# Fitting a nanobody to a helical patch on a UPF0147 family protein

A mostly helical surface that mixes acidic, polar and greasy side chains poses an awkward chemical problem. A binder has to cover the nonpolar parts while finding partners for the charges and hydrogen-bonding groups beside them. The target here was such a surface on a UPF0147 family protein from Candidatus Naiadarchaeales, and the binder was a 113-residue nanobody. All structures and outcomes came from comparing computed models, and none was measured.

Target sequence, possibly one domain of the protein: MAAKIKVNLINPKVNEIINSLSELIYDQNATQIIRNGALKITNALSNGNGSIEKRKNIALQVLEEMVSDNNLDMRTRTILFSTITLVESLSAE

Starting nanobody: DVQLQASGGGSVQAGGSLRLSCVASQNIFSSYLTGWYRQVPGSQRERVALIFGPNTAYAGSVEGRFTISRDNAKNSIYLQMNNLKPEDSAVYYCRARRSGDYWGQGTQVTVSS

Structure prediction before any mutation:
Amino acid sequence: MAAKIKVNLINPKVNEIINSLSELIYDQNATQIIRNGALKITNALSNGNGSIEKRKNIALQVLEEMVSDNNLDMRTRTILFSTITLVESLSAE
Amino acid sequence: DVQLQASGGGSVQAGGSLRLSCVASQNIFSSYLTGWYRQVPGSQRERVALIFGPNTAYAGSVEGRFTISRDNAKNSIYLQMNNLKPEDSAVYYCRARRSGDYWGQGTQVTVSS
């Protein structure tokens, strides 16, 4: 009970980020580059080693590279930008 | 080749506002990932705000207080900073990135308590 409550307080923002990225992972029209980037971000935040700040910075590096691609469609770029905002809101508590 | 000129910094009391400007020597802000970063001496630069097309993103520490905008006719981006706090004191840099990576020379923001 108490352990689940603590994990849920940390995980709710991470879960929101993962849910945002799932639209890209499961979109039949997404490129493999986008799917792989979304999976890398998900893994860094869910399964990565190190502090939340380190894992957040890894995720932001991947996100910044993905959004710099001028060939993204508008929907994908919008999802990625909102994901940056969510990851930026993660804090070390 | 591409030059970015940041301006608009200064000293202000906590709770105050400042508006930063960054002017590019070429029309690049419509097609580059652009934004504002800040640095306190001895620390790494941190991302403050990004803009690309209609999309924006903000650092959690500035969300709701800062607004990035772009004026393509003036080759400029701006950062409106409201409700400034002492921890916002830094040198602010604009950046434009695509195949190249261009940085402005910075503008100092100092917020006194």

Numbering runs sequentially along each chain and follows no antibody scheme. In the starting model, the nanobody's Tyr37, Arg47, Arg95 and Arg97 gathered around the target's Glu64. CDR2 covered the target's Phe81, while CDR1 and CDR3 reached a target loop at Asn70. Each step mutated the working design, meaning the best nanobody up to that point.

## Step 1: L33V and R98H

The nanobody's Leu33, in CDR1, lay against the target's Val67 and Ser68, and Arg98, in CDR3, rested on the target's Asn70. With L33V and R98H, the nanobody was predicted to bind about as strongly as before, and the working design stayed unchanged.

Val33 kept only the Val67 contact. His98 stayed against Asn70 and added a hydrogen bond to it, and the nanobody's Pro54 met the target's Met74. Small gains and losses may have cancelled.

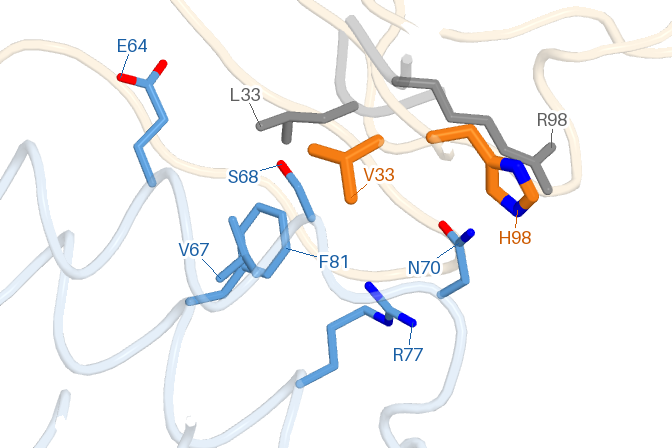
L33V and R98H near the target's Val67, Ser68 and Asn70, with old side chains gray, new ones orange and target residues blue. Here and below, any dashes link polar atoms that lie close in one sampled model; the discussion ignores those that don't recur across predictions.

## Step 2: L33V and L50F

L33V, at the contact with Val67 and Ser68, was paired with L50F in CDR2, where leucine grazed the target's Phe81 and Ile84. Binding was expected to fall sharply, and the pair was dropped.

The model gave no reliable placement for the nanobody. Since Val33 had been tolerated in step 1, suspicion fell on Phe50, whose ring may have been too bulky there.

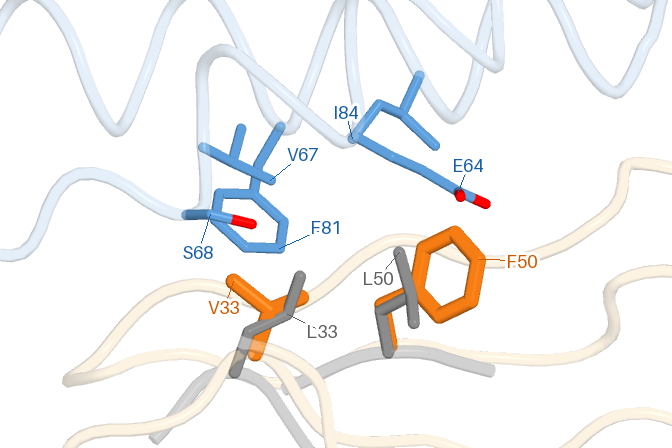
L33V and L50F with the target's Val67, Ser68, Phe81 and Ile84.

## Step 3: F52H

Phe52, in CDR2, spanned the target's Asn70, Arg77 and Phe81. The F52H variant looked like a far worse binder in the prediction and was set aside.

Its docking was too uncertain to yield contacts. Histidine is smaller and more polar than phenylalanine, so it probably made a poorer cover for Phe81 and the aliphatic stem of Arg77.

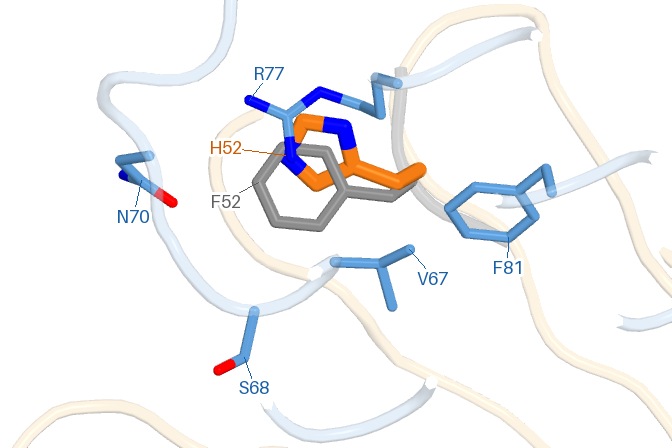
F52H laid onto the earlier pose, beside the target's Asn70, Arg77 and Phe81.

## Step 4: N55Y

Asn55, also in CDR2, hydrogen-bonded to the target's Thr78 and leaned on Phe81. N55Y greatly worsened predicted binding, so asparagine stayed.

No dependable complex emerged. Tyrosine can form hydrogen bonds, but its hydroxyl lies much farther from the backbone and probably could not replace the short amide at Thr78.

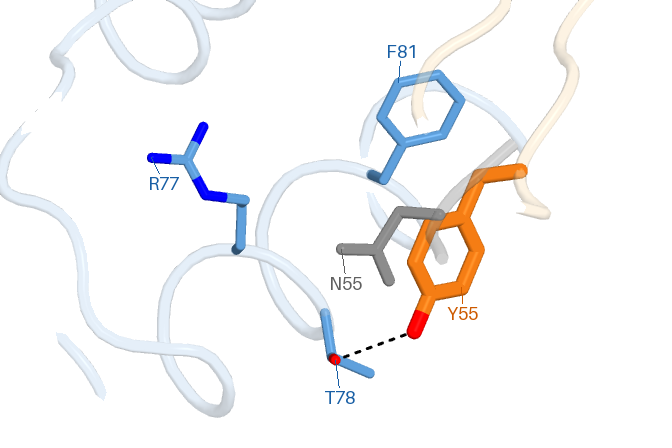
N55Y beside the target's Arg77, Thr78 and Phe81.

## Step 5: N55P

N55P put proline at the same contact with Thr78 and Phe81. This nanobody was predicted to bind far more weakly than the working design and was discarded.

The binding geometry was again unresolved. Proline is compact but has no side-chain donor or acceptor, so the missing hydrogen bond was a plausible common cause. It may also have strained the loop.

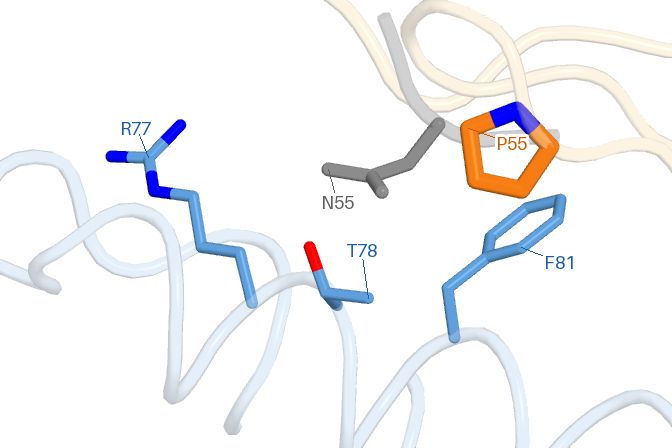
N55P with the target's Arg77, Thr78 and Phe81.

## Step 6: L50N and N55Y

L50N placed an amide where leucine brushed Phe81 and Ile84, while N55Y replaced the partner of Thr78. With both in place, binding was expected to drop steeply, and neither was kept.

The model could not place this variant with confidence. N55Y had been very damaging alone, so the result said little about Asn50 except that it offered no rescue.

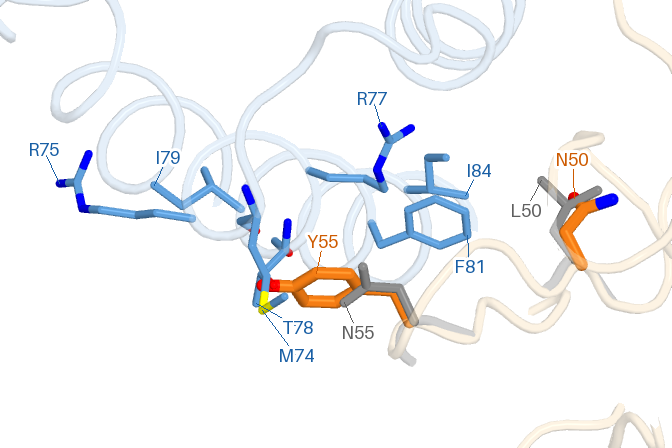
L50N and N55Y laid onto the earlier pose, near the target's Thr78, Phe81 and Ile84.

## Step 7: L33Y, L50D and T56P

These mutations replaced Leu33 against Val67 and Ser68, Leu50 near Phe81 and Ile84, and CDR2's Thr56, which skimmed the target's Phe81 and Thr85. The variant looked like a worse binder in the model and was not retained.

Without a trustworthy pose, blame could not be divided. A carboxylate beside nonpolar residues was one likely cost, though the larger Tyr33 or rigid Pro56 could also have contributed.

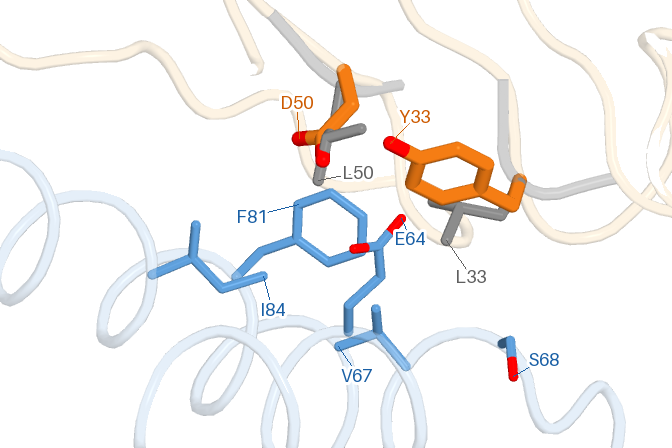
L33Y and L50D laid onto the earlier pose, with the target's Val67, Ser68, Phe81 and Ile84.

## Step 8: F52L, T56P and R98F

Phe52 had covered Asn70, Arg77 and Phe81, Thr56 had lightly touched Phe81 and Thr85, and Arg98 had lain on Asn70. Together, F52L, T56P and R98F made predicted binding much worse, and the working design stood.

No convincing arrangement was found. Leucine is hydrophobic but lacks a flat ring, which may have mattered at position 52, although the other two mutations clouded that reading.

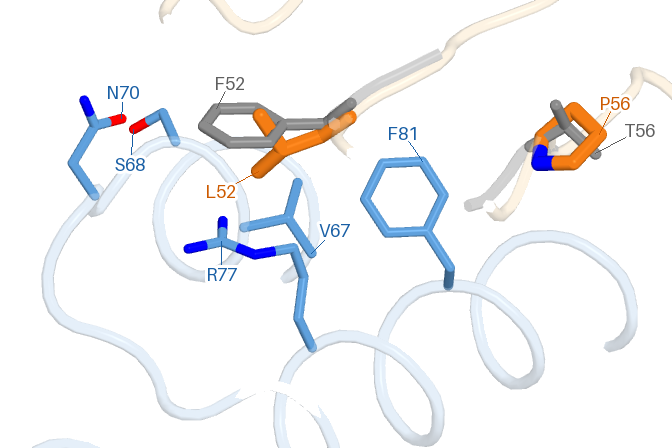
F52L and T56P laid onto the earlier pose, near the target's Asn70, Arg77 and Phe81.

## Step 9: A59G

Ala59, at the far end of CDR2, made only glancing contact with the target's Glu88. With A59G, the nanobody was predicted to bind more strongly, and it became the working design.

Gly59 touched Glu88 just as lightly, so the contacts did not explain the gain. Losing the methyl group may have let the backbone settle more comfortably.

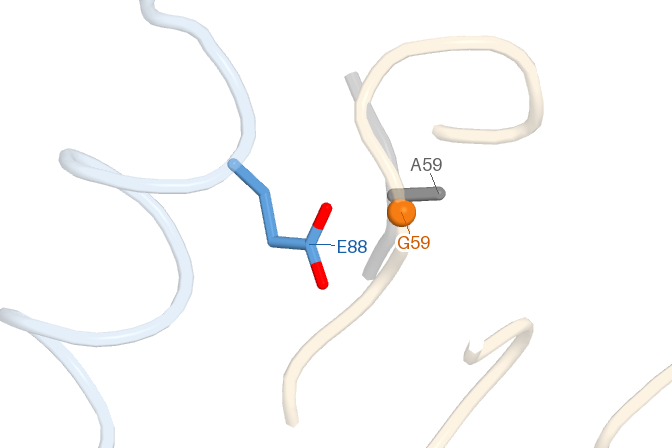
A59G beside the target's Glu88.

## Step 10: R97K

In the working design, CDR3's Arg97 formed a salt bridge with the target's Glu64 and lay against Glu65. After R97K, binding was expected to stay about level, and the mutation was not adopted.

Lys97 paired with Glu65 instead, and the nanobody's Arg98 lost contact with Asn70. Either cation seemed adequate beside these neighboring glutamates.

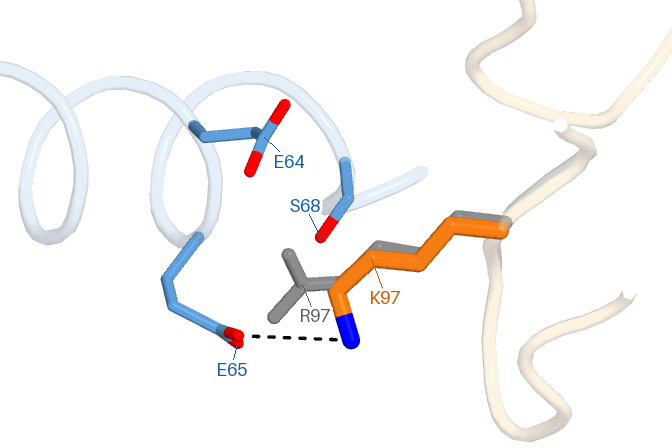
R97K with the target's Glu64, Glu65 and Ser68.

## Step 11: A57I and R97K

Ala57, in CDR2, sat against the target's Phe81 and Ile84, and Arg97 lay by Glu64 and Glu65. The variant carrying A57I and R97K looked like a far worse binder in the prediction and was dropped.

It had no well-defined pose. Because R97K alone had been neutral on the same background, Ile57 was the probable cause. A branched side chain may have pushed apart surfaces that fitted closely around a methyl group.

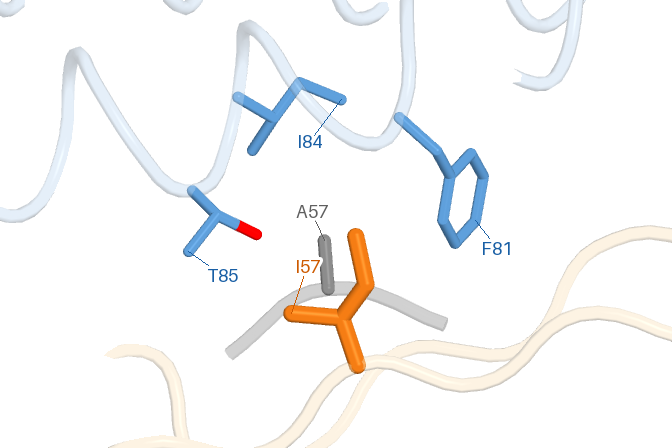
A57I with the target's Phe81, Ile84 and Thr85.

## Step 12: T56L and G59Y

Thr56 only skirted Phe81 and Thr85, as Gly59 did Glu88. Introducing T56L and G59Y sharply worsened predicted binding, so both were left behind.

The docking was uncertain. Crowding by Tyr59 would fit the earlier preference for glycine over alanine, but Leu56 could not be excluded as a cause.

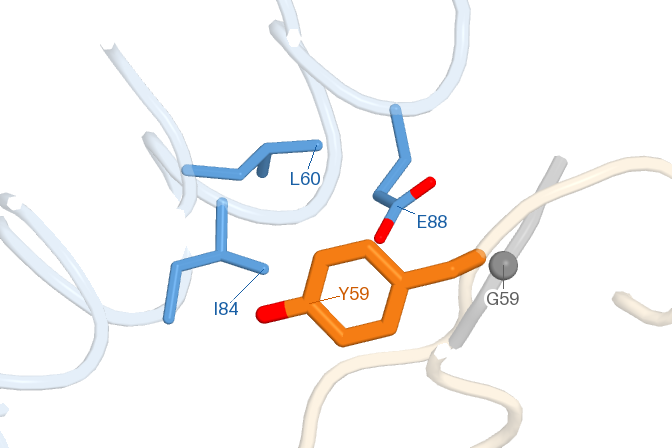
G59Y laid onto the earlier pose, near the target's Leu60, Ile84 and Glu88.

## Step 13: T34G and R95S

Thr34, in CDR1, had no persistent target contact, whereas CDR3's Arg95 formed a salt bridge with Glu64. With T34G and R95S, the nanobody was predicted to bind more strongly, and both entered the working design.

Neither new residue touched the target steadily. The framework's Tyr37 now packed against Glu64, while Phe52 lost Asn70. These shifts did not clearly explain the gain, and neither mutation was tested alone. The salt bridge may have been dispensable because other cations stood near Glu64.

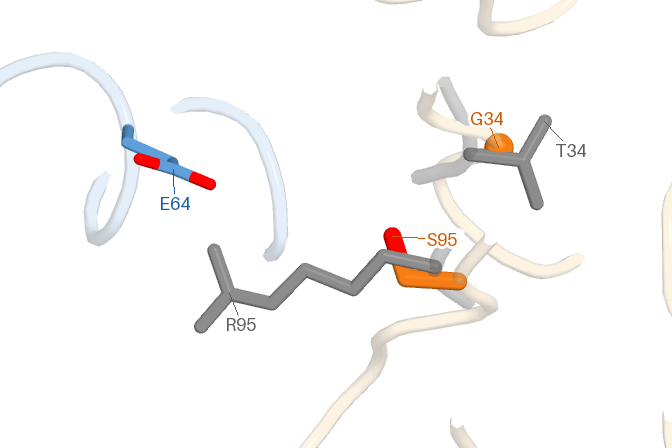
T34G and R95S with the target's Glu64.

## Step 14: S31E, G59E and R98Y

Ser31, in CDR1, now just brushed Asn70, and Gly59 lay by Glu88. Arg98 rested on Asn70 and hydrogen-bonded to Ser68 through its backbone. Once S31E, G59E and R98Y were combined, binding was expected to decrease greatly, and the set was discarded.

No reliable complex was modelled. Adding two carboxylates and removing a cation probably suited this acidic site poorly, especially with Glu59 near the target's Glu88.

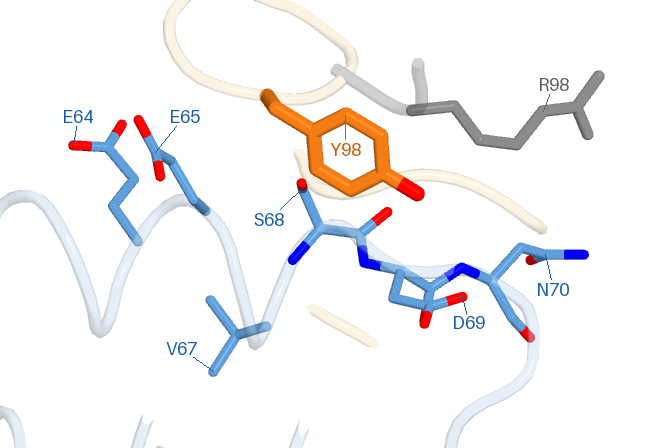
R98Y laid onto the earlier pose, near the target's Ser68, Asp69 and Asn70.

## Step 15: F52H, P54G and N55F

Within CDR2, Phe52 lay on Arg77 and Phe81, Pro54 had no lasting contact, and Asn55 touched Phe81 and hydrogen-bonded to Thr78. The variant with F52H, P54G and N55F looked like a much poorer binder in the model and was not kept.

His52 retained the packing and added a hydrogen bond to Arg77, Gly54 stayed clear, and Phe55 spread over the target's Met74, Arg77, Thr78 and Phe81. However, the Thr78 hydrogen bond vanished, as did Leu50's contact with Phe81. As earlier results at positions 52 and 55 suggested, the original fit may have mattered more than broader contact.

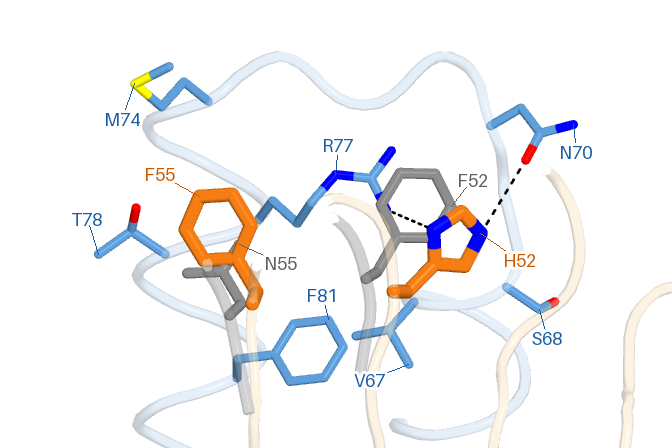
F52H and N55F with the target's Met74, Arg77, Thr78 and Phe81.

## Step 16: Y32N and R97K

Tyr32, in CDR1, made no steady contact, while Arg97 lay against Glu64 and formed a salt bridge with it. Y32N with R97K improved predicted binding, and both were carried forward.

Asn32 hydrogen-bonded to Asn70, Lys97 moved against Ser68, and Phe52 regained Asn70. Tyr37 and Arg47 lost their packing on Glu64, and Arg98 its packing on Asn70. The new amide pairing was a plausible source of the gain, since R97K had been neutral before, but that test had used a different background.

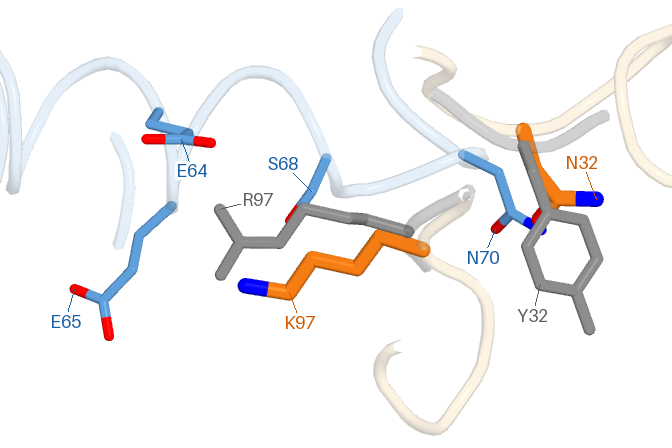
Y32N and R97K with the target's Glu64, Glu65, Ser68 and Asn70.

## Step 17: Y58W and G59D

Tyr58 and Gly59, both in CDR2, each made slight contact with Glu88. With Y58W and G59D, the nanobody was predicted to bind far more weakly, and the working design was unchanged.

Its placement was unreliable. Asp59 may have been repelled by Glu88 or lacked glycine's backbone freedom, and the bulkier Trp58 could have added to the trouble.

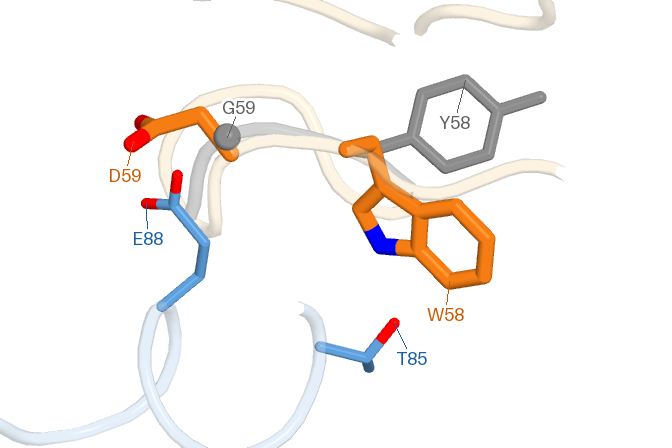
Y58W and G59D laid onto the earlier pose, beside the target's Thr85 and Glu88.

## Step 18: F52V

Phe52 once more spanned Asn70, Arg77 and Phe81. With F52V, binding was expected to fall steeply, so the ring stayed.

The model found no secure pose. Valine was probably too short to bridge these residues, consistent with the poor showing of variants carrying histidine or leucine there.

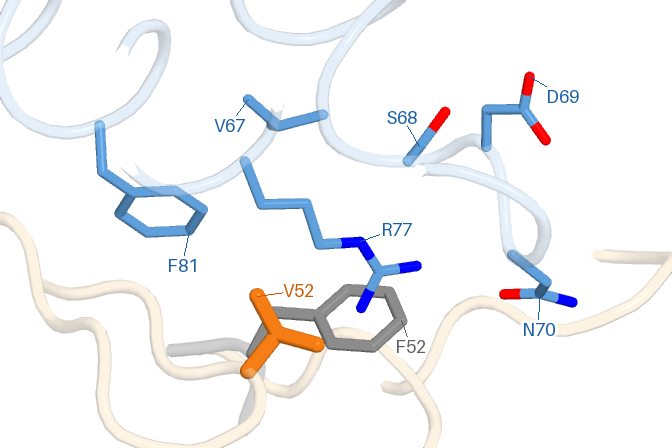
F52V with the target's Asn70, Arg77 and Phe81.

## Step 19: F52Y, T56H and S95R

Phe52 covered Asn70, Arg77 and Phe81, Thr56 grazed Phe81 and Thr85, and Ser95 had no steady partner. The variant with F52Y, T56H and S95R looked like a better binder in the prediction and became the working design.

Tyr52 stayed on Arg77 and Phe81 and hydrogen-bonded to Asn70, while His56 remained peripheral. Arg95 restored its salt bridge with Glu64, Tyr37 packed against that glutamate again, and Leu33 lost Val67. Tyrosine plausibly supplied a polar tip without sacrificing the ring, but the credit could not be separated from that of the other two mutations.

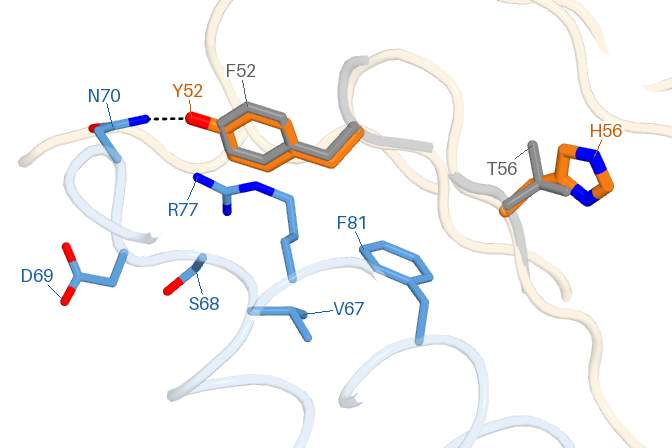
F52Y and T56H near the target's Asn70, Arg77 and Phe81.

## The final design

The nanobody from step 19 was the best overall, with a confidently modelled interface and far better predicted binding than the start. It carried Y32N, T34G, F52Y, T56H, A59G and R97K, with Arg95 back in place.

Final nanobody: DVQLQASGGGSVQAGGSLRLSCVASQNIFSSNLGGWYRQVPGSQRERVALIYGPNHAYGGSVEGRFTISRDNAKNSIYLQMNNLKPEDSAVYYCRAKRSGDYWGQGTQVTVSS

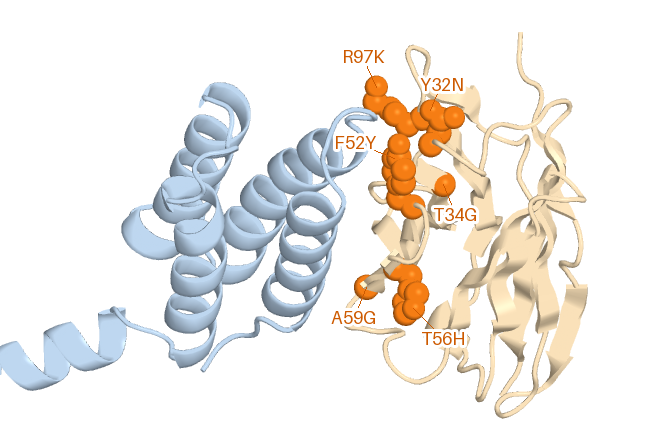
The final complex, with the target pale blue, the nanobody pale orange and side chains that differ from the start as orange spheres.

## What this target wants

The predictions favored a close CDR2 fit around the target's Phe81. That meant phenylalanine or tyrosine at nanobody position 52, asparagine at 55 to reach Thr78, and a small alanine at 57 against Phe81 and Ile84. Leucine at 50 was also worth keeping, though it was never changed alone.

Around that core, the models favored polar partners. The target's Asn70 made hydrogen bonds with the nanobody's Asn32, Tyr52 and Ser31 backbone. Glu64 was met by Tyr37, Arg47 and Arg95, although the last was not indispensable. Glu88 paired with Arg47 and the backbone of Gly60, next to the favored glycine at 59. Leu33 and Lys97 rested on Ser68, and position 97 accepted either lysine or arginine.

The predictions argued against smaller side chains at 52, rings or proline at 55, and extra bulk at 57. Less certainly, because those mutations came in combinations, they also discouraged large or acidic residues at 50 and 59.